Scientist: The target is excreted virulence factor EspC from Micromonospora, and the binder is a nanobody.

Target sequence: MPPLSLQPLPRPGCREALAVIDRYVRSAGSTELSQQAAAMEAYQGMMRASSAAEGAVKTVTVDLSRDFQNMGFILSGMVFGDYAEAQAKTSRDAQTLRDVCASHDN

Starting nanobody: QVQLVESGGGLVQAGGSLRLSCAASGSVSSIAAMGWYRQAPGKERELVAAIIIDNGRTYYADSVKGRFTISRDNAKNTVYLQMNSLKPEDTAVYYCAALFMDTYQLYWGQGTQVTVSS

Predicted structure:
């Protein structure tokens, strides 16, 4: 497989952060336990992505890491919150990530 | 292996104060949050207060806001619950709880009785 694609490198952190979102969606499932595990794994993955990120990508990946942590903590019973509202915020921030990562093809 | 040891419970008159302590020992490096639950006779166990380890944010049940304060001694992996202006409705067994990041499960202490007499 030749590396003929000369696409500019994605903004730092974008590839890893988008992969975290994809894995979360695929692994969350329908049970509370699987949703909790997926959220906490996504929190950890997004923290790793944010450590490499800069600028607007860093801002949104930090927000997403908090979103996933909040979702996981609500499901675990250690944080008060409306899970549906937490999911909605995560979905909005995930869309912001896609927009931010698509707007700069460096 | 983690162990949570509560202390500080007891009998107190309404309007009084107590301070609960919870010391975590063992494999404590992956604790993500610590907090206090309580269970009154005939009721379900409920979250009272929690503190998030990595940023220090605190959360409280509405019934205790302004009266209870959760705090943490970072060096000792110990959390405290300062309970002021106690009411008979606060009578319960209080359980320390710790959320572990690697298992995503709560671990519980044995509980400490708090009894508030009118």
């Amino acid at each position: 497989m030749p590396p003929l694609s000369l696409q500019p490198l994605p903004r730092p952190g974008c590839r890893e952060a988008l992969a975290v979102i994809d894995r979360y969606v695929r692994s969350a499932g329908s049970t509370e336990l699987s949703q909790q595990a997926a959220a906490m794994e996504a929190y950890q993955g997004m923290m790793r992505a944010s450590s490499a990120a800069e600028g607007a990508v860093k801002t949104v990946t930090v927000d997403l890491s908090r979103d996933f942590q909040n979702m996981g903590f609500i499901l675990s019973g250690m944080v008060f919150g409306d899970y549906a509202e937490a999911q909605a915020k995560t979905s909005r921030d995930a869309q912001t990530l896609r927009d931010v990562c698509a707007s700069h093809d460096n | 292996q983690v162990q949570l040891v509560e202390s500080g419970g007891g009998l107190v008159q309404a309007g009084g104060s107590l301070r609960l302590s919870c010391a975590a020992s063992g494999s404590v490096s992956s604790i993500a949050a610590m907090g206090w639950y309580r269970q009154a006779p005939g009721k379900e166990r409920e979250l009272v207060a929690a503190i998030i380890i990595d940023n220090g944010r605190t959360y409280y049940a509405d019934s205790v806001k302004g009266r209870f304060t959760i705090s943490r001694d970072n060096a000792k992996n110990t959390v405290y619950l300062q309970m002021n202006s106690l009411k008979p409705e606060d009578t319960a067994v209080y359980y320390c709880a710790a959320l572990f990041m690697d298992t995503y499960q709560l671990y519980w202490g044995q509980g400490t009785q708090v009894t508030v007499s009118s």

Colleague: Every structure and outcome here is computed, and none is confirmed by experiment.

Scientist: Numbering the nanobody sequentially, what do A to L at position 97, M to P at 101 and Y to P at 104 do in CDR3?

Colleague: The original residues have no reliable placement against the target. The modelled interaction gets weaker, and the pose remains uncertain, so the start stays the current lead.

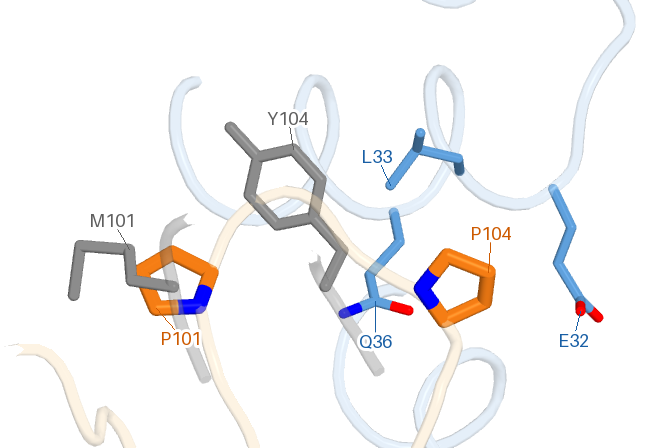
Binder positions 101 and 104 becoming P near target E32, L33 and Q36, with the old binder overlaid on the new pose (old side chains gray, new orange, target blue). Throughout, dashed lines are the polar contacts of just the one model drawn; only those that persist from model to model count as bonds in the text.

Scientist: And M to Q at position 34 in CDR1, with A to D at 50 in CDR2?

Colleague: Neither starts with known partners. This variant also weakens the modelled interaction, with no dependable pose to explain why.

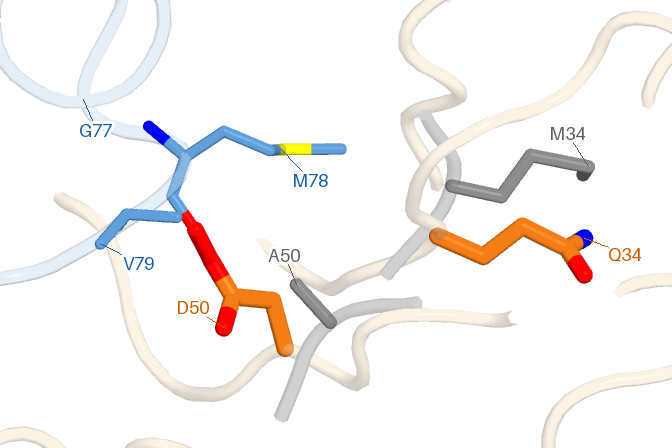
Binder M34 to Q and A50 to D, near target G77, M78 and V79.

Scientist: What about A to F at position 32 in CDR1 and L to V at 99 in CDR3?

Colleague: Their original contacts are unknown too. The modelled interaction comes out weaker, and the binding geometry is still unresolved.

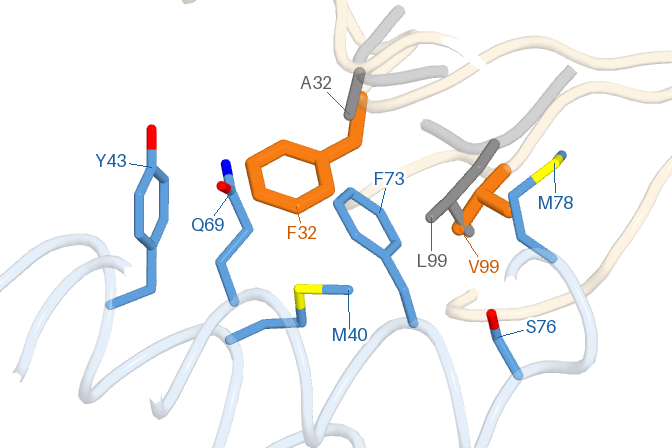
Binder A32 to F and L99 to V, near target Y43, F73 and S76.

Scientist: Take A to V at position 33 in CDR1 and Y to F at 59 in CDR2.

Colleague: Again, neither has established contacts. The modelled interaction gets stronger, making this the current lead. Binder V33 rests against target F73 and M78, and binder F59 against target V79 and F80. Adding carbon and removing a hydroxyl could both suit this greasy patch.

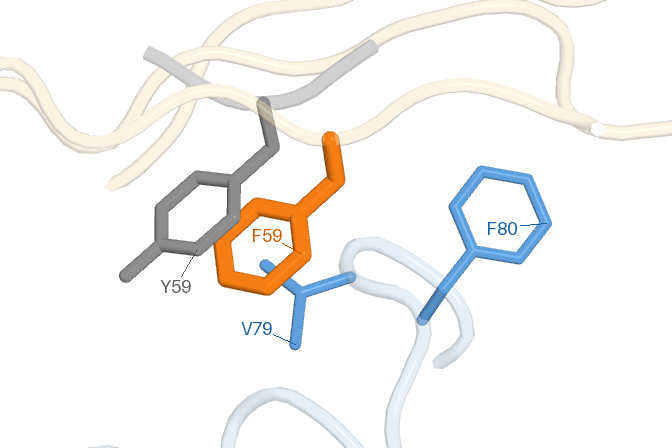
Binder Y59 to F, beside target V79 and F80.

Scientist: How about A to Y at position 98, L to I at 99 and Y to L at 104?

Colleague: Binder A98 has no steady partner, L99 touches target F73 and S76, and Y104 meets target M40 and hydrogen-bonds to Q44. The modelled interaction gets much weaker, with no reliable pose. Reshaping two contact residues may be responsible, as may the bulk at 98.

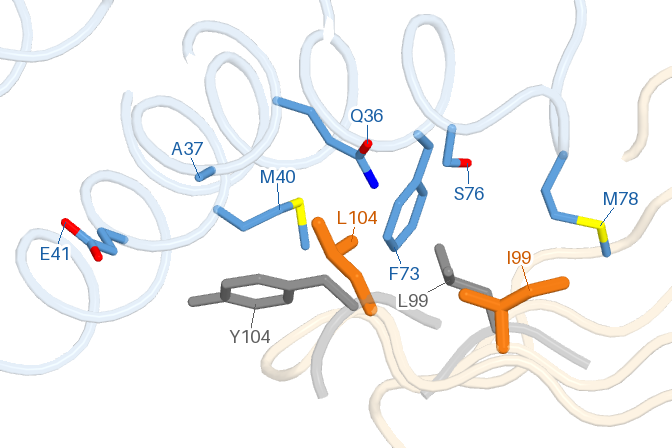
Binder L99 to I and Y104 to L, overlaid on the earlier pose near target M40, F73 and S76.

Scientist: And M to T at position 101, D to N at 102 and Y to F at 104?

Colleague: Binder M101 lies against target M40, Y43 and F73, D102 has no regular contact, and Y104 meets M40 and Q44. A stronger modelled interaction makes this the current lead. T101 only grazes Y43, N102 forms a backbone hydrogen bond with Q44, and F104 contacts Q36, M40 and G72. Binder L99 also reaches target M78. The ring may settle better against the helices without its hydroxyl, though no mutation is isolated.

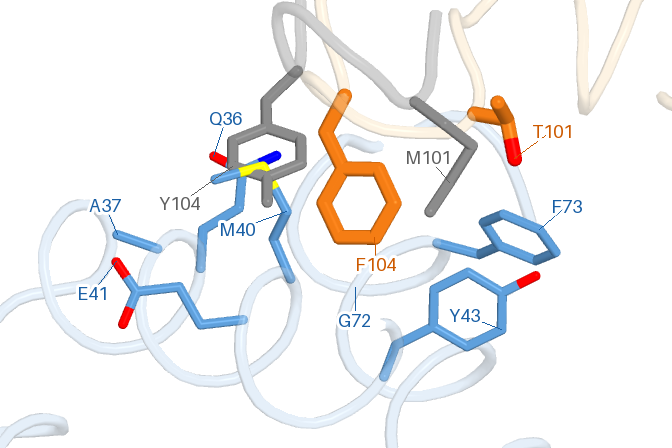
Binder M101 to T and Y104 to F, near target Q36, M40, Y43 and G72.

Scientist: What follows from D to E at position 54 in CDR2, Q to T at 105 and L to P at 106 in CDR3?

Colleague: Binder D54 forms a salt bridge with target R66, Q105 has no steady partner, and L106 touches target M78. The modelled interaction gets much stronger, and this becomes the current lead. E54 keeps the bridge, T105 stays free, P106 still meets M78, and N102 loses its hydrogen bond. Those contacts don't explain the gain. Perhaps glutamate reaches more comfortably, or proline stiffens the loop.

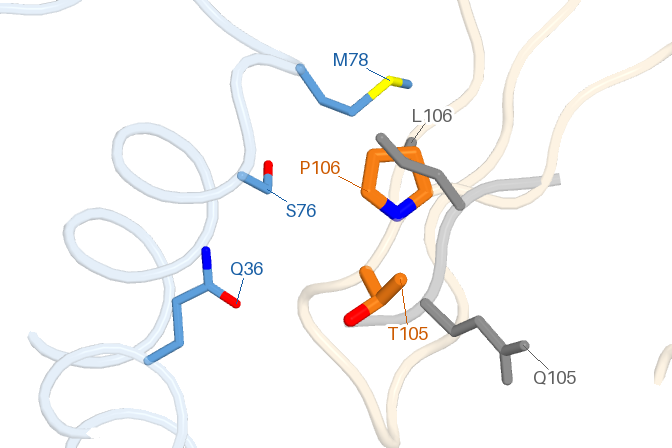
Binder Q105 to T and L106 to P, near target Q36, S76 and M78.

Scientist: Suppose we make E to D at position 54 and P to R at 106.

Colleague: These contact target R66 and M78, respectively. The modelled interaction weakens. R106 keeps M78 and hydrogen-bonds to the target's S76 backbone, but D54 misses the bridge, and binder F104 loses the contacts it has in the lead with target Q69 and F73. Aspartate can reach R66 in an earlier design, so a loop shift may contribute.

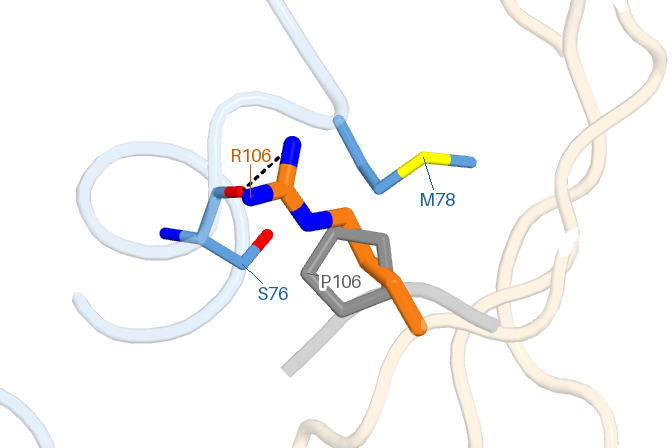
Binder P106 to R, beside target S76 and M78.

Scientist: What about F to R at position 59, N to W at 102 and F to S at 104?

Colleague: Binder F59 covers target V79 and F80, N102 brushes M40 and Q44, and F104 spans A39, M40, Q69, G72 and F73. The modelled interaction is far weaker. R59, W102 and S104 gain hydrogen bonds with target G77, Q44 and Q36, respectively. But S104 covers less, R59 leaves V79, and framework residues Y37 and L47 lose their hold on target G77, V79 and F80. The new bonds probably cannot replace that packing.

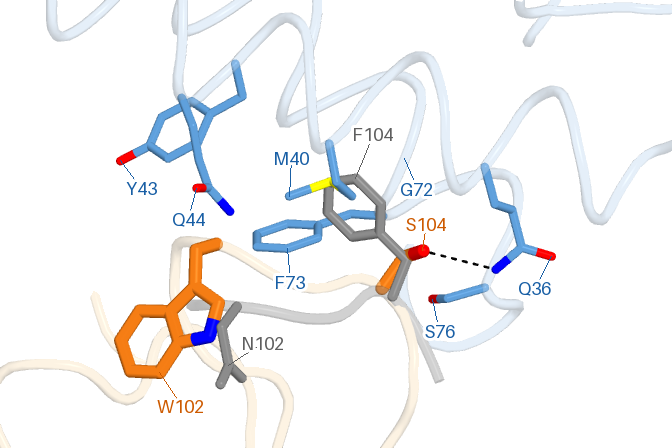
Binder N102 to W and F104 to S, near target Q36, M40, Q44 and F73.

Scientist: And G to R at position 35 in CDR1, T to L at 101 and F to P at 104?

Colleague: Binder G35 skims target M78, T101 skims M40 and Y43, and F104 sits against the helices. The modelled interaction weakens sharply, leaving no trustworthy pose. Arginine may crowd M78, and proline lacks the broad aromatic face.

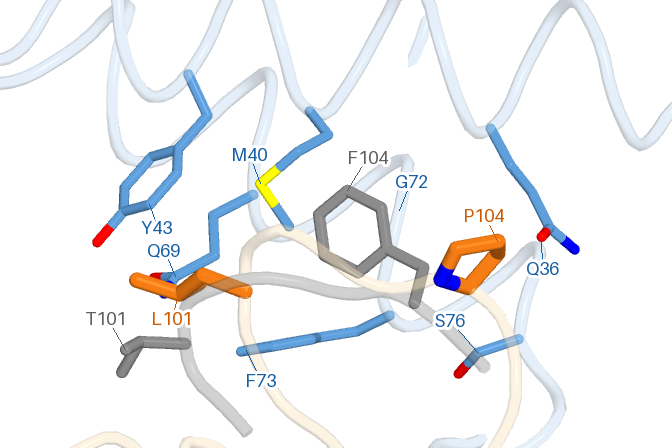
Binder T101 to L and F104 to P, overlaid on the earlier pose near target M40, Y43 and F73.

Scientist: How do F to Y at position 59 and P to G at 106 fare?

Colleague: The originals contact the target loop, F59 at V79 and F80, P106 at M78. The modelled interaction gets much weaker and the pose turns uncertain. Glycine may loosen CDR3, while the hydroxyl may suit nonpolar neighbours poorly.

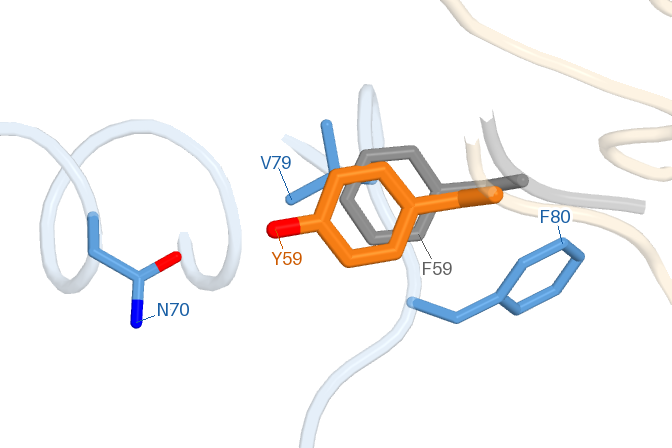
Binder F59 to Y, near target N70, V79 and F80.

Scientist: Consider A to V at position 50, I to L at 52 and L to A at 99.

Colleague: Binder A50 grazes target M78, I52 in CDR2 touches F73, and L99 spans F73, S76 and M78. The result is a far weaker modelled interaction without a clear pose. Alanine could leave a central gap, though the other mutations may also disturb the fit.

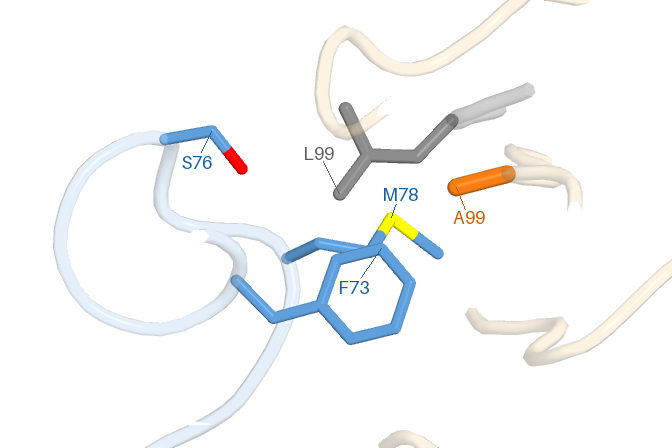
Binder L99 to A, near target F73, S76 and M78.

Scientist: And E to T at position 54 with T to V at 101?

Colleague: Binder E54 pairs with target R66, and T101 lightly touches M40 and Y43. The modelled interaction weakens greatly. V101 keeps those light contacts and binder V33 gains target V79, but T54 has no steady partner. Losing the charge pair is the likeliest cause.

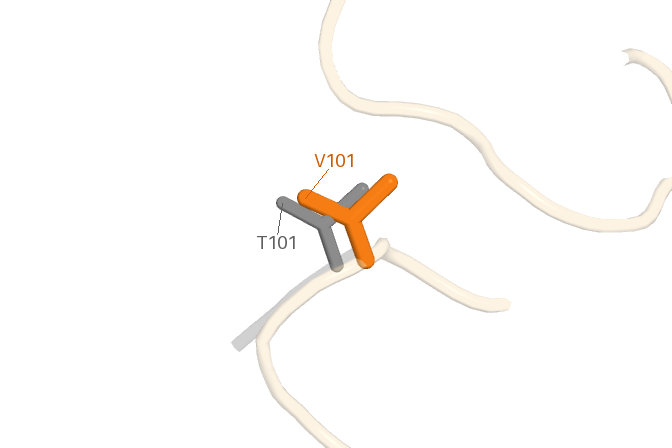
Binder T101 to V, with no target residue close enough to draw.

Scientist: What about E to A at position 54, F to Y at 59 and N to D at 102?

Colleague: Binder E54 holds target R66, F59 covers V79 and F80, and N102 brushes M40 and Q44. Here the modelled interaction is much weaker. Y59 and D102 keep those partners while A54 has none, again suggesting the salt bridge matters.

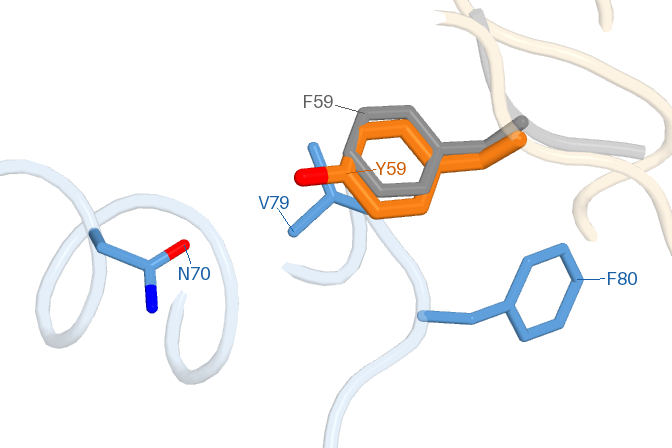
Binder F59 to Y, beside target N70, V79 and F80.

Scientist: And those same mutations at 54 and 59, with T to G at position 101?

Colleague: Besides the bridge and ring contacts, that alters a light touch on target M40 and Y43. The modelled interaction again gets much weaker. G101 grazes Y43 and Q69, Y59 keeps its partners, and A54 loses R66. The missing bridge is a shared suspect, but a cost from tyrosine remains possible.

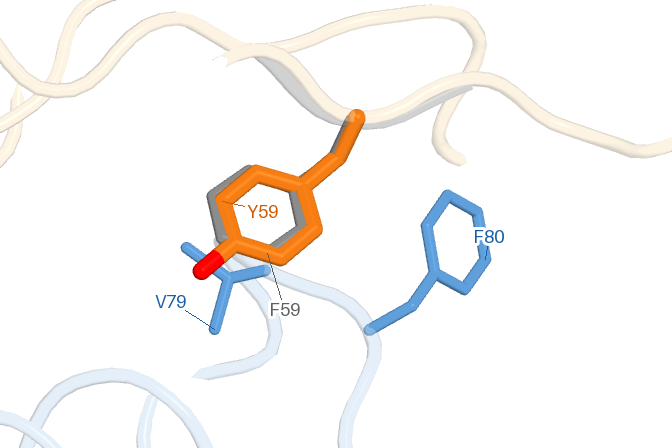
Binder F59 to Y, next to target V79 and F80.

Scientist: How about L to N at position 99 and F to Y at 104?

Colleague: Both touch target F73, with L99 also on S76 and M78, and F104 on A39, M40, Q69 and G72. The modelled interaction becomes far weaker, with no settled pose. Both mutations add polarity to largely hydrophobic contacts, which is probably costly.

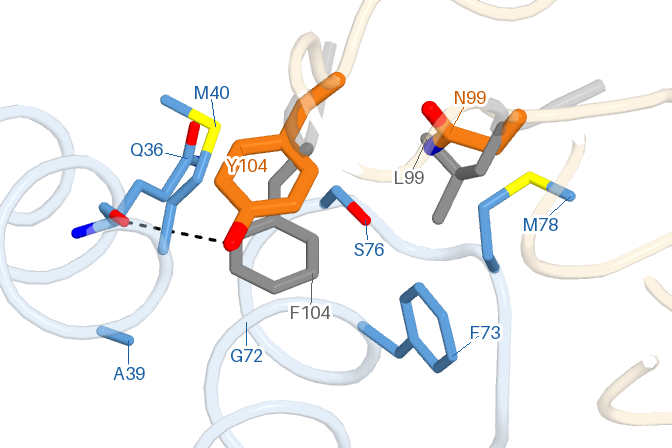
Binder L99 to N and F104 to Y, near target M40, F73 and M78.

Scientist: And A to M at position 97, L to N at 99 and N to T at 102?

Colleague: Binder A97 and L99 both meet target M78, L99 also meets F73 and S76, and N102 brushes M40 and Q44. The modelled interaction gets much weaker, and no reliable pose emerges. Asparagine at 99 is again suspect, and methionine may crowd M78.

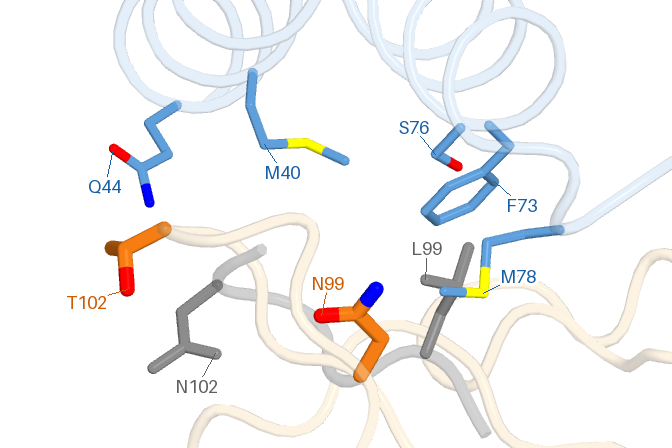
Binder L99 to N and N102 to T, near target Q44, F73 and M78.

Scientist: Which design is best overall?

Colleague: The current lead, carrying V33, E54, F59, T101, N102, F104, T105 and P106. Its modelled interaction is much stronger than the start's, with moderate confidence in the interface.

Final sequence: QVQLVESGGGLVQAGGSLRLSCAASGSVSSIAVMGWYRQAPGKERELVAAIIIENGRTFYADSVKGRFTISRDNAKNTVYLQMNSLKPEDTAVYYCAALFTNTFTPYWGQGTQVTVSS

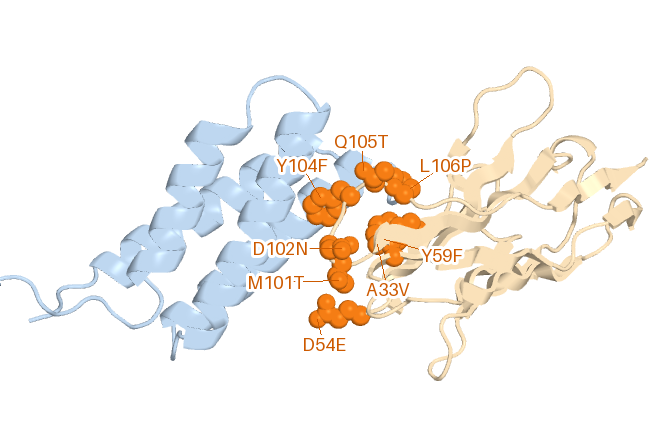
The final complex, with target pale blue, binder pale orange and mutated side chains as orange spheres.

Scientist: So what does this target want?

Colleague: The predictions favor nonpolar coverage of target F73 and M78, supplied by binder A32, V33, I52, A97, L99 and P106. Target V79 and F80 suit the ring of binder F59, supported by framework L47 and A61, while binder Y37 hydrogen-bonds to the target's G77 backbone. They also favor phenylalanine at 104 against the helices and glutamate at 54 for target R66.

They disfavor removing that charge, shrinking 99 or 104, and trading hydrophobic packing for polar groups. Since the mutations always come in combination, each individual preference remains an inference.